The target, 2-iminobutanoate/2-iminopropanoate deaminase from Paraburkholderia: MEIQRVDAGARLSQAVKAGGLVFTVGQVATRTPGADVVTQVKDILDQIDGLLEKTGSSKELLVSATVYLADLAHFNDLNSVWDKWVVPGSTPARTTVHAQLLSPDYAVEIAVVAAAL

The starting binder, a nanobody (VHH) of 124 residues: QVQLVESGGGLVQPGGSLRLSCAASGFDIEDYVIAWFRQAPGKEREGVSWLLISDGIPTYVDSVKDRFTISRHNANNTVYLQMNMLKPEDTAIYYCAAIKVDEDDRPLPPKRYWGQGTQVTVSS

Structure prediction before any mutation:
Amino acid sequence: MEIQRVDAGARLSQAVKAGGLVFTVGQVATRTPGADVVTQVKDILDQIDGLLEKTGSSKELLVSATVYLADLAHFNDLNSVWDKWVVPGSTPARTTVHAQLLSPDYAVEIAVVAAAL
Amino acid sequence: QVQLVESGGGLVQPGGSLRLSCAASGFDIEDYVIAWFRQAPGKEREGVSWLLISDGIPTYVDSVKDRFTISRHNANNTVYLQMNMLKPEDTAIYYCAAIKVDEDDRPLPPKRYWGQGTQVTVSS
Repeated sequence: MEIQRVDAGARLSQAVKAGGLVFTVGQVATRTPGADVVTQVKDILDQIDGLLEKTGSSKELLVSATVYLADLAHFNDLNSVWDKWVVPGSTPARTTVHAQLLSPDYAVEIAVVAAAL
Repeated sequence: QVQLVESGGGLVQPGGSLRLSCAASGFDIEDYVIAWFRQAPGKEREGVSWLLISDGIPTYVDSVKDRFTISRHNANNTVYLQMNMLKPEDTAIYYCAAIKVDEDDRPLPPKRYWGQGTQVTVSS
């Protein structure tokens, strides 16, 4: 089985492709730290789109999504961006939970698994 | 020592323009996101524009999109915020921030530094 790694660093890779699946790292808003949650989710989903494209996948091929929210009050704002982004009829198995993230600059973290062509 | 110094604030009429500067010293901005935040009286500080220096792609909140432009000038280690079509709602103290994001180390918080702020007042 061949394993493809995107942007592999010393501790983690941004995405890993293996066995017909692509796994992304938990993405945070690295381009918009400290922004409101709507801005951060747009940043994160744009980064996920880029990682999926690099691995021969796309959001139409999503299988699973895990969302970590720093504040549950942001659930509707998260969904306002998510609902516009996800492909009707191709929604992933999404889990959303409250979690303390590793920096106060981040309001949301999202990891996805997708099928790869 | 890392230092960020904002300048270029002032009084301007609605519809006018200002250019803010953020001059960095003690570090190279190449490894950072440079961001502009603003705080209006009685409100929480909010981010308005970001520039990830390494890739040069700017981001803006919707309320300033198409009116504000963030850019860099590496010769001076300086980032600018060009503010056009200013509205009374843009009145705030504007702060520059430098935020380093370690791509390999998610458990540690990113380093964040703030400038002192520069006042922008938009009124008739």

The site was made mostly of target loops. A stretch from Thr30 to Ala35 lay at its centre, with the helical residue Thr39 alongside. Arg11 and Leu12 belonged to another part of the site, and a further loop carried Leu102, Ser103, Asp105 and Tyr106. Numbering runs sequentially along each chain and follows no antibody scheme. Both chains have an Asp105, so it pays to watch which is meant.

In the starting design, the nanobody's Val33 (CDR1) and Ile99 (CDR3) lay against target Pro33, and its framework Phe37 against Gly34. CDR2 supplied Trp50, Leu52, Asp55 and Thr59, with Asp55 forming a salt bridge to target Arg31. From CDR3, Val101 touched target Thr30 and Pro107 touched Leu102, while Asp105 paired with target Arg11 and Arg112 with target Asp105.

Structures and outcomes alike were computed, not measured, with changes in binding reflecting how a prediction model judged each variant's interface. Each round mutated the best design so far, called the reference, and was compared with it.

Round 1 tried W50H+P110N, which was a far poorer predicted binder than the starting design. In CDR2, Trp50 had rested on target Thr32, Ala35 and Thr39 and donated a hydrogen bond to the backbone of Pro33. In CDR3, Pro110 had only grazed target Ser103, Asp105 and Tyr106. The variant could not be placed on the target with confidence, so there were no new contacts to read. Histidine can donate a hydrogen bond but offers much less surface than tryptophan, which makes it the natural suspect. However, replacing a proline can also loosen a loop, and this round could not separate the two effects.

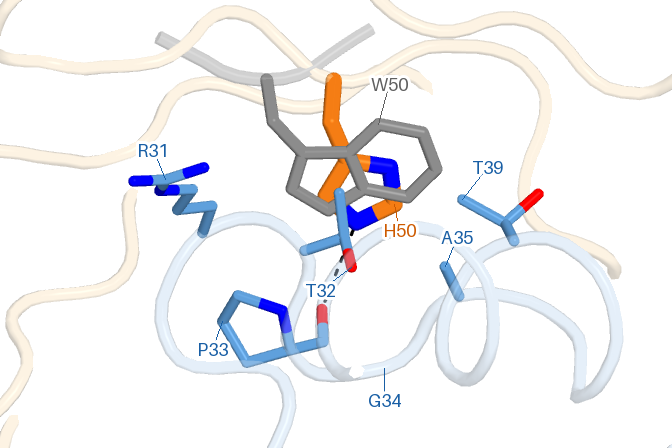
W50H with target residues Arg31 to Ala35 and Thr39, showing the old side chain in gray, the new one in orange and the target's residues in blue. Dashes in these pictures mark polar contacts in a single prediction; a bond that most other predictions lack is treated as absent in the text.

Round 2 made the single mutation T59L, and the result was a much poorer predicted binder. Thr59, in CDR2, had sat against target Thr32, and with leucine there the model found no convincing arrangement of the complex. Threonine is short, branches close to the backbone and carries a hydroxyl, whereas leucine reaches further and is wholly nonpolar. The space beside Thr32 may have been too tight for it, though that is an inference from the old contact alone.

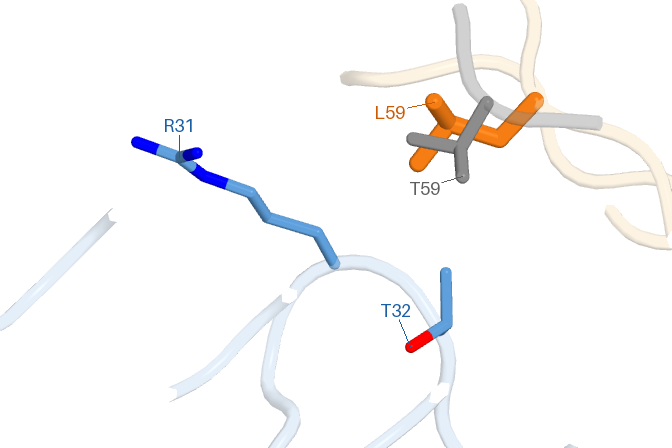
T59L with target residues Arg31 and Thr32.

In round 3, R112G gave a poorer predicted binder. The CDR3 arginine had formed a salt bridge with target Asp105, and glycine, having no side chain, kept no consistent contact with the target. Binder Asp104 picked up a contact with target Ala10, which evidently did not compensate. Losing the charge pair was the likeliest cause, although glycine's flexibility may have added to it. The starting design remained the reference.

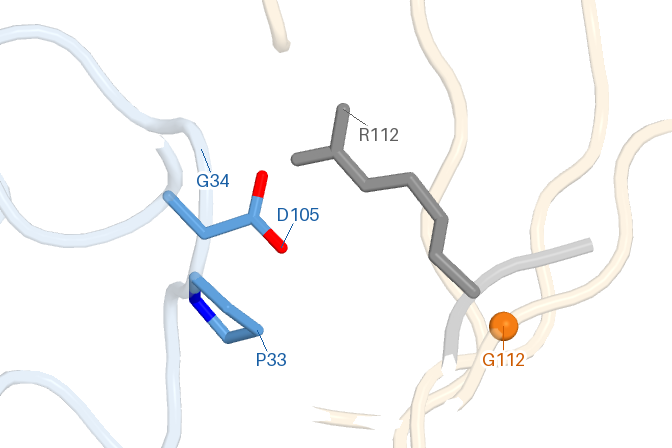
R112G with target residues Pro33, Gly34 and Asp105.

Round 4 combined two CDR3 mutations, D105P+P110V, and the variant was about as good a predicted binder as the reference. Binder Asp105 gave up its salt bridge to target Arg11, and the proline replacing it only brushed Leu12, Val28 and Leu102. Val110 stayed at the fringe, near target Ser103 and Asp105. The nanobody also shifted on the target: its Asp104 took over the pairing with Arg11, its Arg106 came close to that same positive charge, and Val101 lost its contact with Thr30. Gains and losses may have cancelled, a reminder that a level outcome can hide a rearranged interface. The pair was not kept.

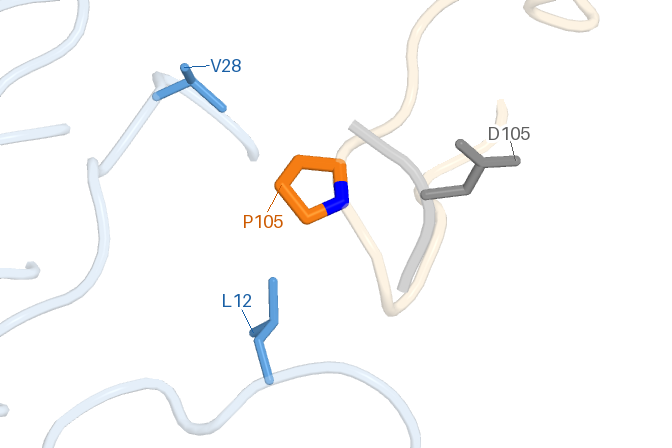
D105P with target residues Leu12 and Val28, the old binder laid onto the new pose.

With L52N+E103D, round 5 produced a poorer predicted binder. Leu52 in CDR2 had packed against target Arg31, an arginine whose long stem can suit a nonpolar neighbour, and the polar asparagine hardly reached it. In CDR3, Glu103 had been in faint contact with target Leu12 and Gln14, and the shorter aspartate kept only the touch on Gln14. Binder Trp50 also lost its contact with Thr39. Looser CDR2 packing was a plausible explanation, but neither mutation was tested alone.

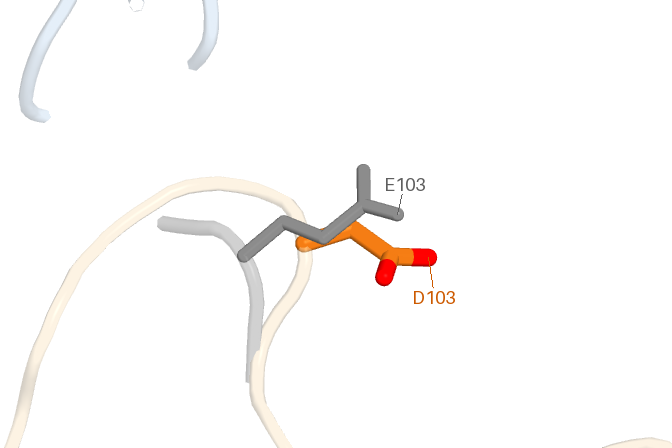
E103D, with no target residue close enough to be drawn.

Round 6 introduced R106P in CDR3, which was a better predicted binder and became the reference. Arg106 had skimmed target Leu12, Gln14, Gly26 and Thr30 without settling on any of them. With proline there, the binder's backbone made a hydrogen bond to target Tyr106. Because the bond came from the main chain, the gain probably reflected how the loop sat. Removing a long, charged side chain with no partner may have let it settle against the target.

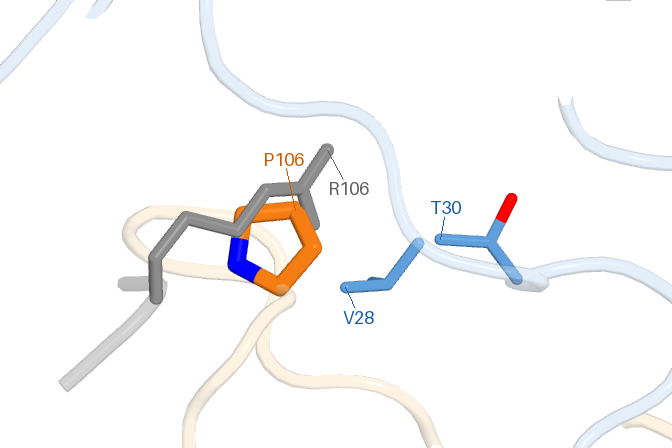
R106P with target residues Val28 and Thr30, the old binder laid onto the new pose.

R112K, in round 7, also made a better predicted binder and was carried forward alongside R106P. Lysine preserved the salt bridge to target Asp105 and packed against that residue as well. Elsewhere, binder Val33 gained a contact with target Arg31. Read together with the glycine variant, this suggested that the position benefited from a positive charge, and that lysine's slimmer tip fitted the space more comfortably than arginine's broad, flat one.

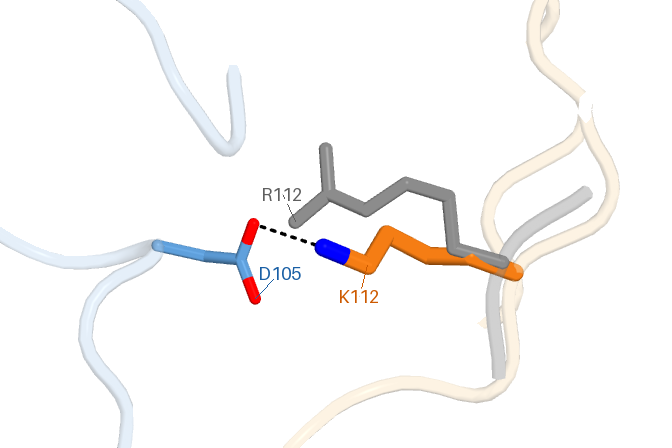
R112K with target residue Asp105.

Round 8 tested W50L by itself and yielded a far poorer predicted binder, for which no reliable placement on the target emerged. Leucine is hydrophobic, but it probably could not span target Thr32, Ala35 and Thr39 as the indole ring had, and its side chain cannot hydrogen-bond to the backbone of Pro33. This time the loss could be assigned to position 50 alone. That strengthened the suspicion about histidine in round 1: neither a smaller polar ring nor a plain nonpolar side chain seemed able to stand in for tryptophan.

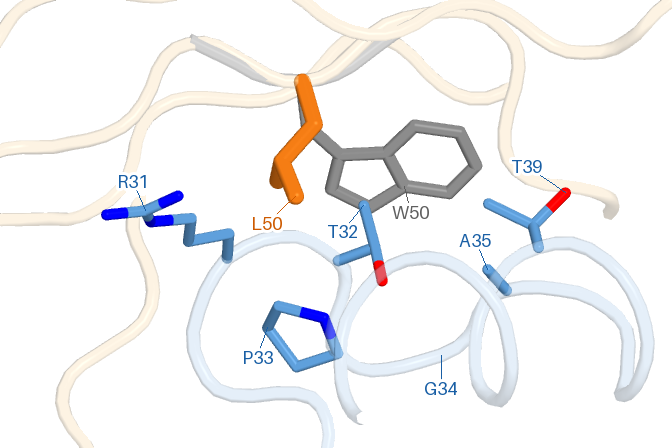
W50L with target residues Arg31 to Ala35 and Thr39, the variant laid onto the earlier design's pose.

Round 9 paired V33I+P107R, and this better predicted binder took over as the reference. In CDR1, isoleucine kept valine's contacts with target Arg31 and Pro33 while adding a little nonpolar bulk. In CDR3, Pro107 had by now been resting on target Val28. Arginine retained that contact and reached the strand residue Glu109, packing against it and forming a salt bridge. Meanwhile, binder Asp105 exchanged its salt bridge with target Arg11 for packing on Leu12. The new charge pair was the most visible gain, but with two mutations arriving together, neither could be given the credit.

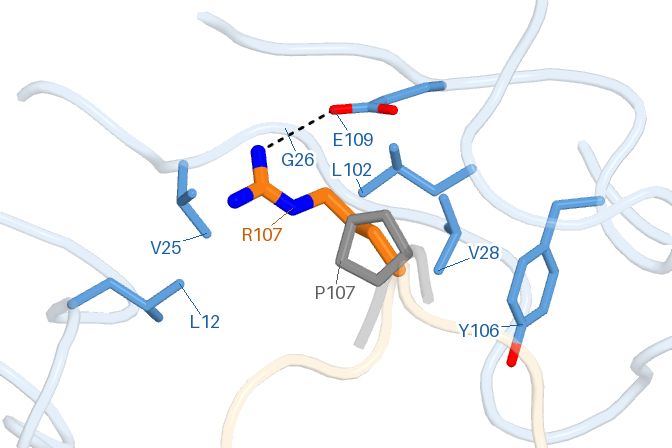
P107R with target residues including Val28, Leu102, Tyr106 and Glu109.

In round 10, L108I left the design neither a better nor a poorer predicted binder. Both the leucine and the isoleucine at this CDR3 position made only glancing contact with target Leu102, Ser103 and Tyr106. Moving a branch on a side chain so loosely engaged apparently mattered little, and the reference kept its leucine.

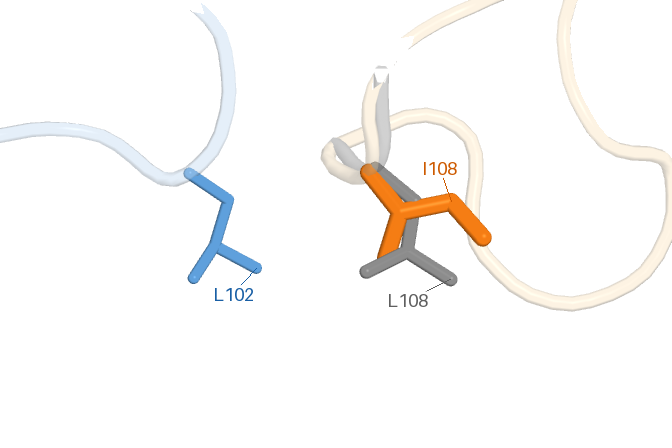
L108I with target residue Leu102.

Round 11 reversed a CDR3 charge with D104R, giving an essentially equivalent predicted binder. Asp104 had barely reached target Leu12, and the arginine lay close to target Arg11. Neighbouring positive charges would be expected to repel, yet no clear penalty appeared. Perhaps both side chains were exposed enough for water to screen them, but the contacts did not settle this. The mutation was not adopted.

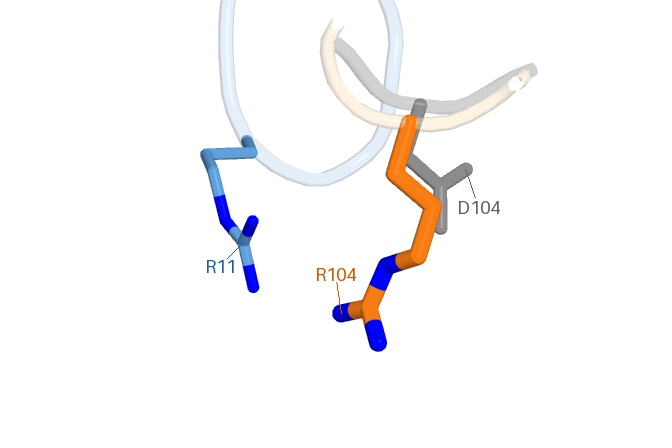
D104R with target residue Arg11.

I33T, the mutation of round 12, was a poorer predicted binder. Ile33 had packed on target Arg31 and Pro33, whereas threonine lost Pro33 and only skimmed Thr30 and Arg31. Threonine is branched like valine and isoleucine and is close to valine in size, so its polarity was a likely culprit. Unlike either of them, it brought a hydroxyl to a spot facing a nonpolar proline ring.

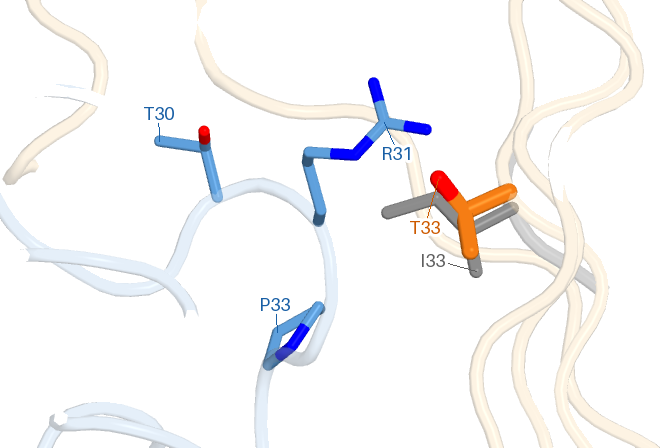
I33T with target residues Thr30, Arg31 and Pro33.

Round 13 made the same kind of change in CDR3, L108T, and the variant was a comparable predicted binder to the reference, which stayed in place. Threonine made the same light contacts as leucine with target Leu102, Ser103 and Tyr106. The contrast with the previous round is instructive: a small polar residue was costly where the side chain had been packed, but was tolerated at the edge of the interface.

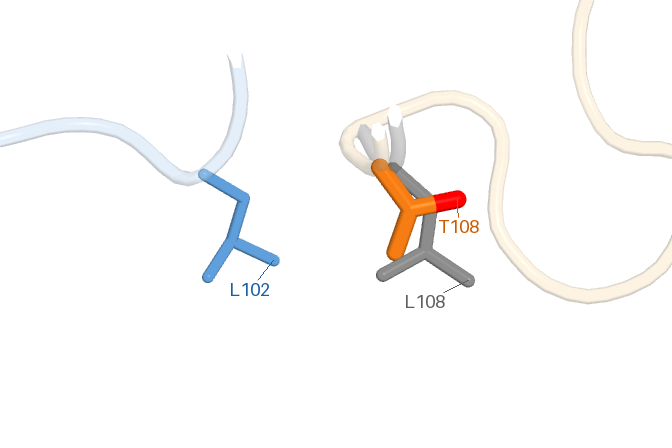
L108T with target residue Leu102.

P106T in round 14 was about as good a predicted binder as the reference and did not replace it. Pro106 in the reference packed on target Thr30 and made the backbone hydrogen bond to Tyr106. Threonine did both, and binder Pro110 gained a contact with target Tyr106. This refined the reading of round 6. The proline ring itself appeared dispensable, and the advantage over arginine more likely came from having a compact, uncharged residue here.

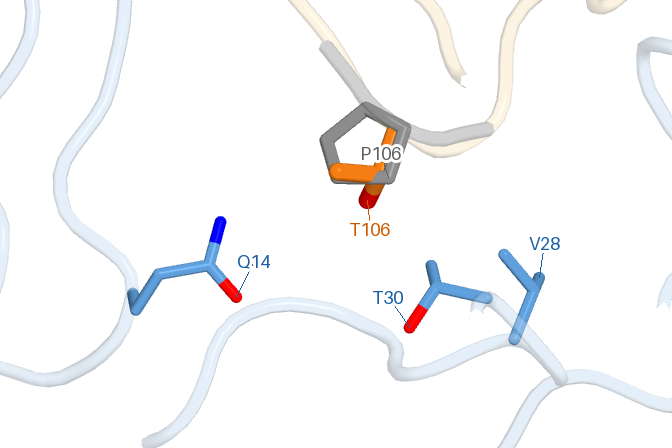
P106T with target residues Gln14, Val28 and Thr30.

Round 15 enlarged a CDR3 side chain with V101W, which proved a far poorer predicted binder. Valine had packed on target Thr30. Tryptophan kept that contact and added Pro33, while binder Trp50 gained a contact with Arg31. These extra contacts did not explain the drop. The bulky ring may have crowded the central target loop, since touching more of a surface does not guarantee fitting it well.

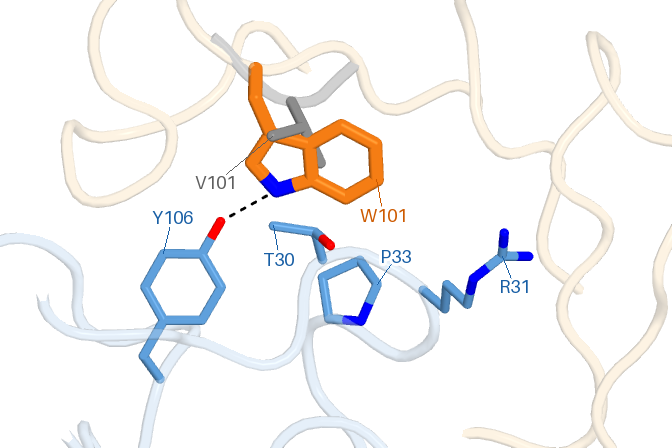
V101W with target residues Thr30, Arg31, Pro33 and Tyr106.

The best design overall was the reference from round 9, carrying V33I+R106P+P107R+R112K. It was a far better predicted binder than the starting nanobody, and its interface was modelled with confidence.

Its sequence: QVQLVESGGGLVQPGGSLRLSCAASGFDIEDYIIAWFRQAPGKEREGVSWLLISDGIPTYVDSVKDRFTISRHNANNTVYLQMNMLKPEDTAIYYCAAIKVDEDDPRLPPKKYWGQGTQVTVSS

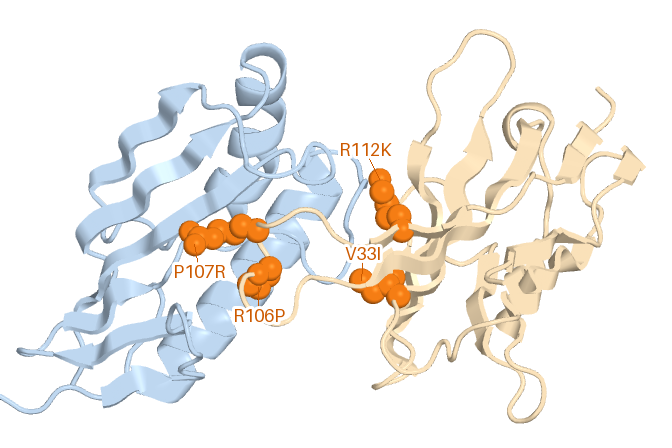
The whole final complex, with the target in pale blue, the binder in pale orange and the side chains that differ from the start as orange spheres.

Taken together, the predictions favor a binder that fits closely around the target loop from Thr30 to Ala35. That means tryptophan at binder position 50, covering Thr32, Ala35 and Thr39 and hydrogen-bonding to the Pro33 backbone, with the small Thr59 against Thr32 and Val101 against Thr30. Position 33 suits a branched nonpolar residue facing target Arg31 and Pro33. Leu52 beside Arg31 also looks worth keeping, though it was only changed as part of a pair. Binder Phe37, Asp55, Ile57, Asp62 and Ile99 contributed contacts too, including salt bridges from Asp55 to target Arg31 and from Asp62 to Lys42, but were never varied.

In CDR3, the predictions favor a compact, uncharged residue such as proline or threonine at 106, where the backbone bonds to target Tyr106. They also favor positive charges facing the target's acidic residues: lysine at 112 for Asp105 and, on less direct evidence, arginine at 107 for Glu109. Binder positions 104 and 108 tolerated the substitutions tried, and the salt bridge to target Arg11 appeared dispensable. The changes to avoid are shrinking Trp50, adding bulk at 59 or 101, making 33 polar and stripping the charged side chain from 112.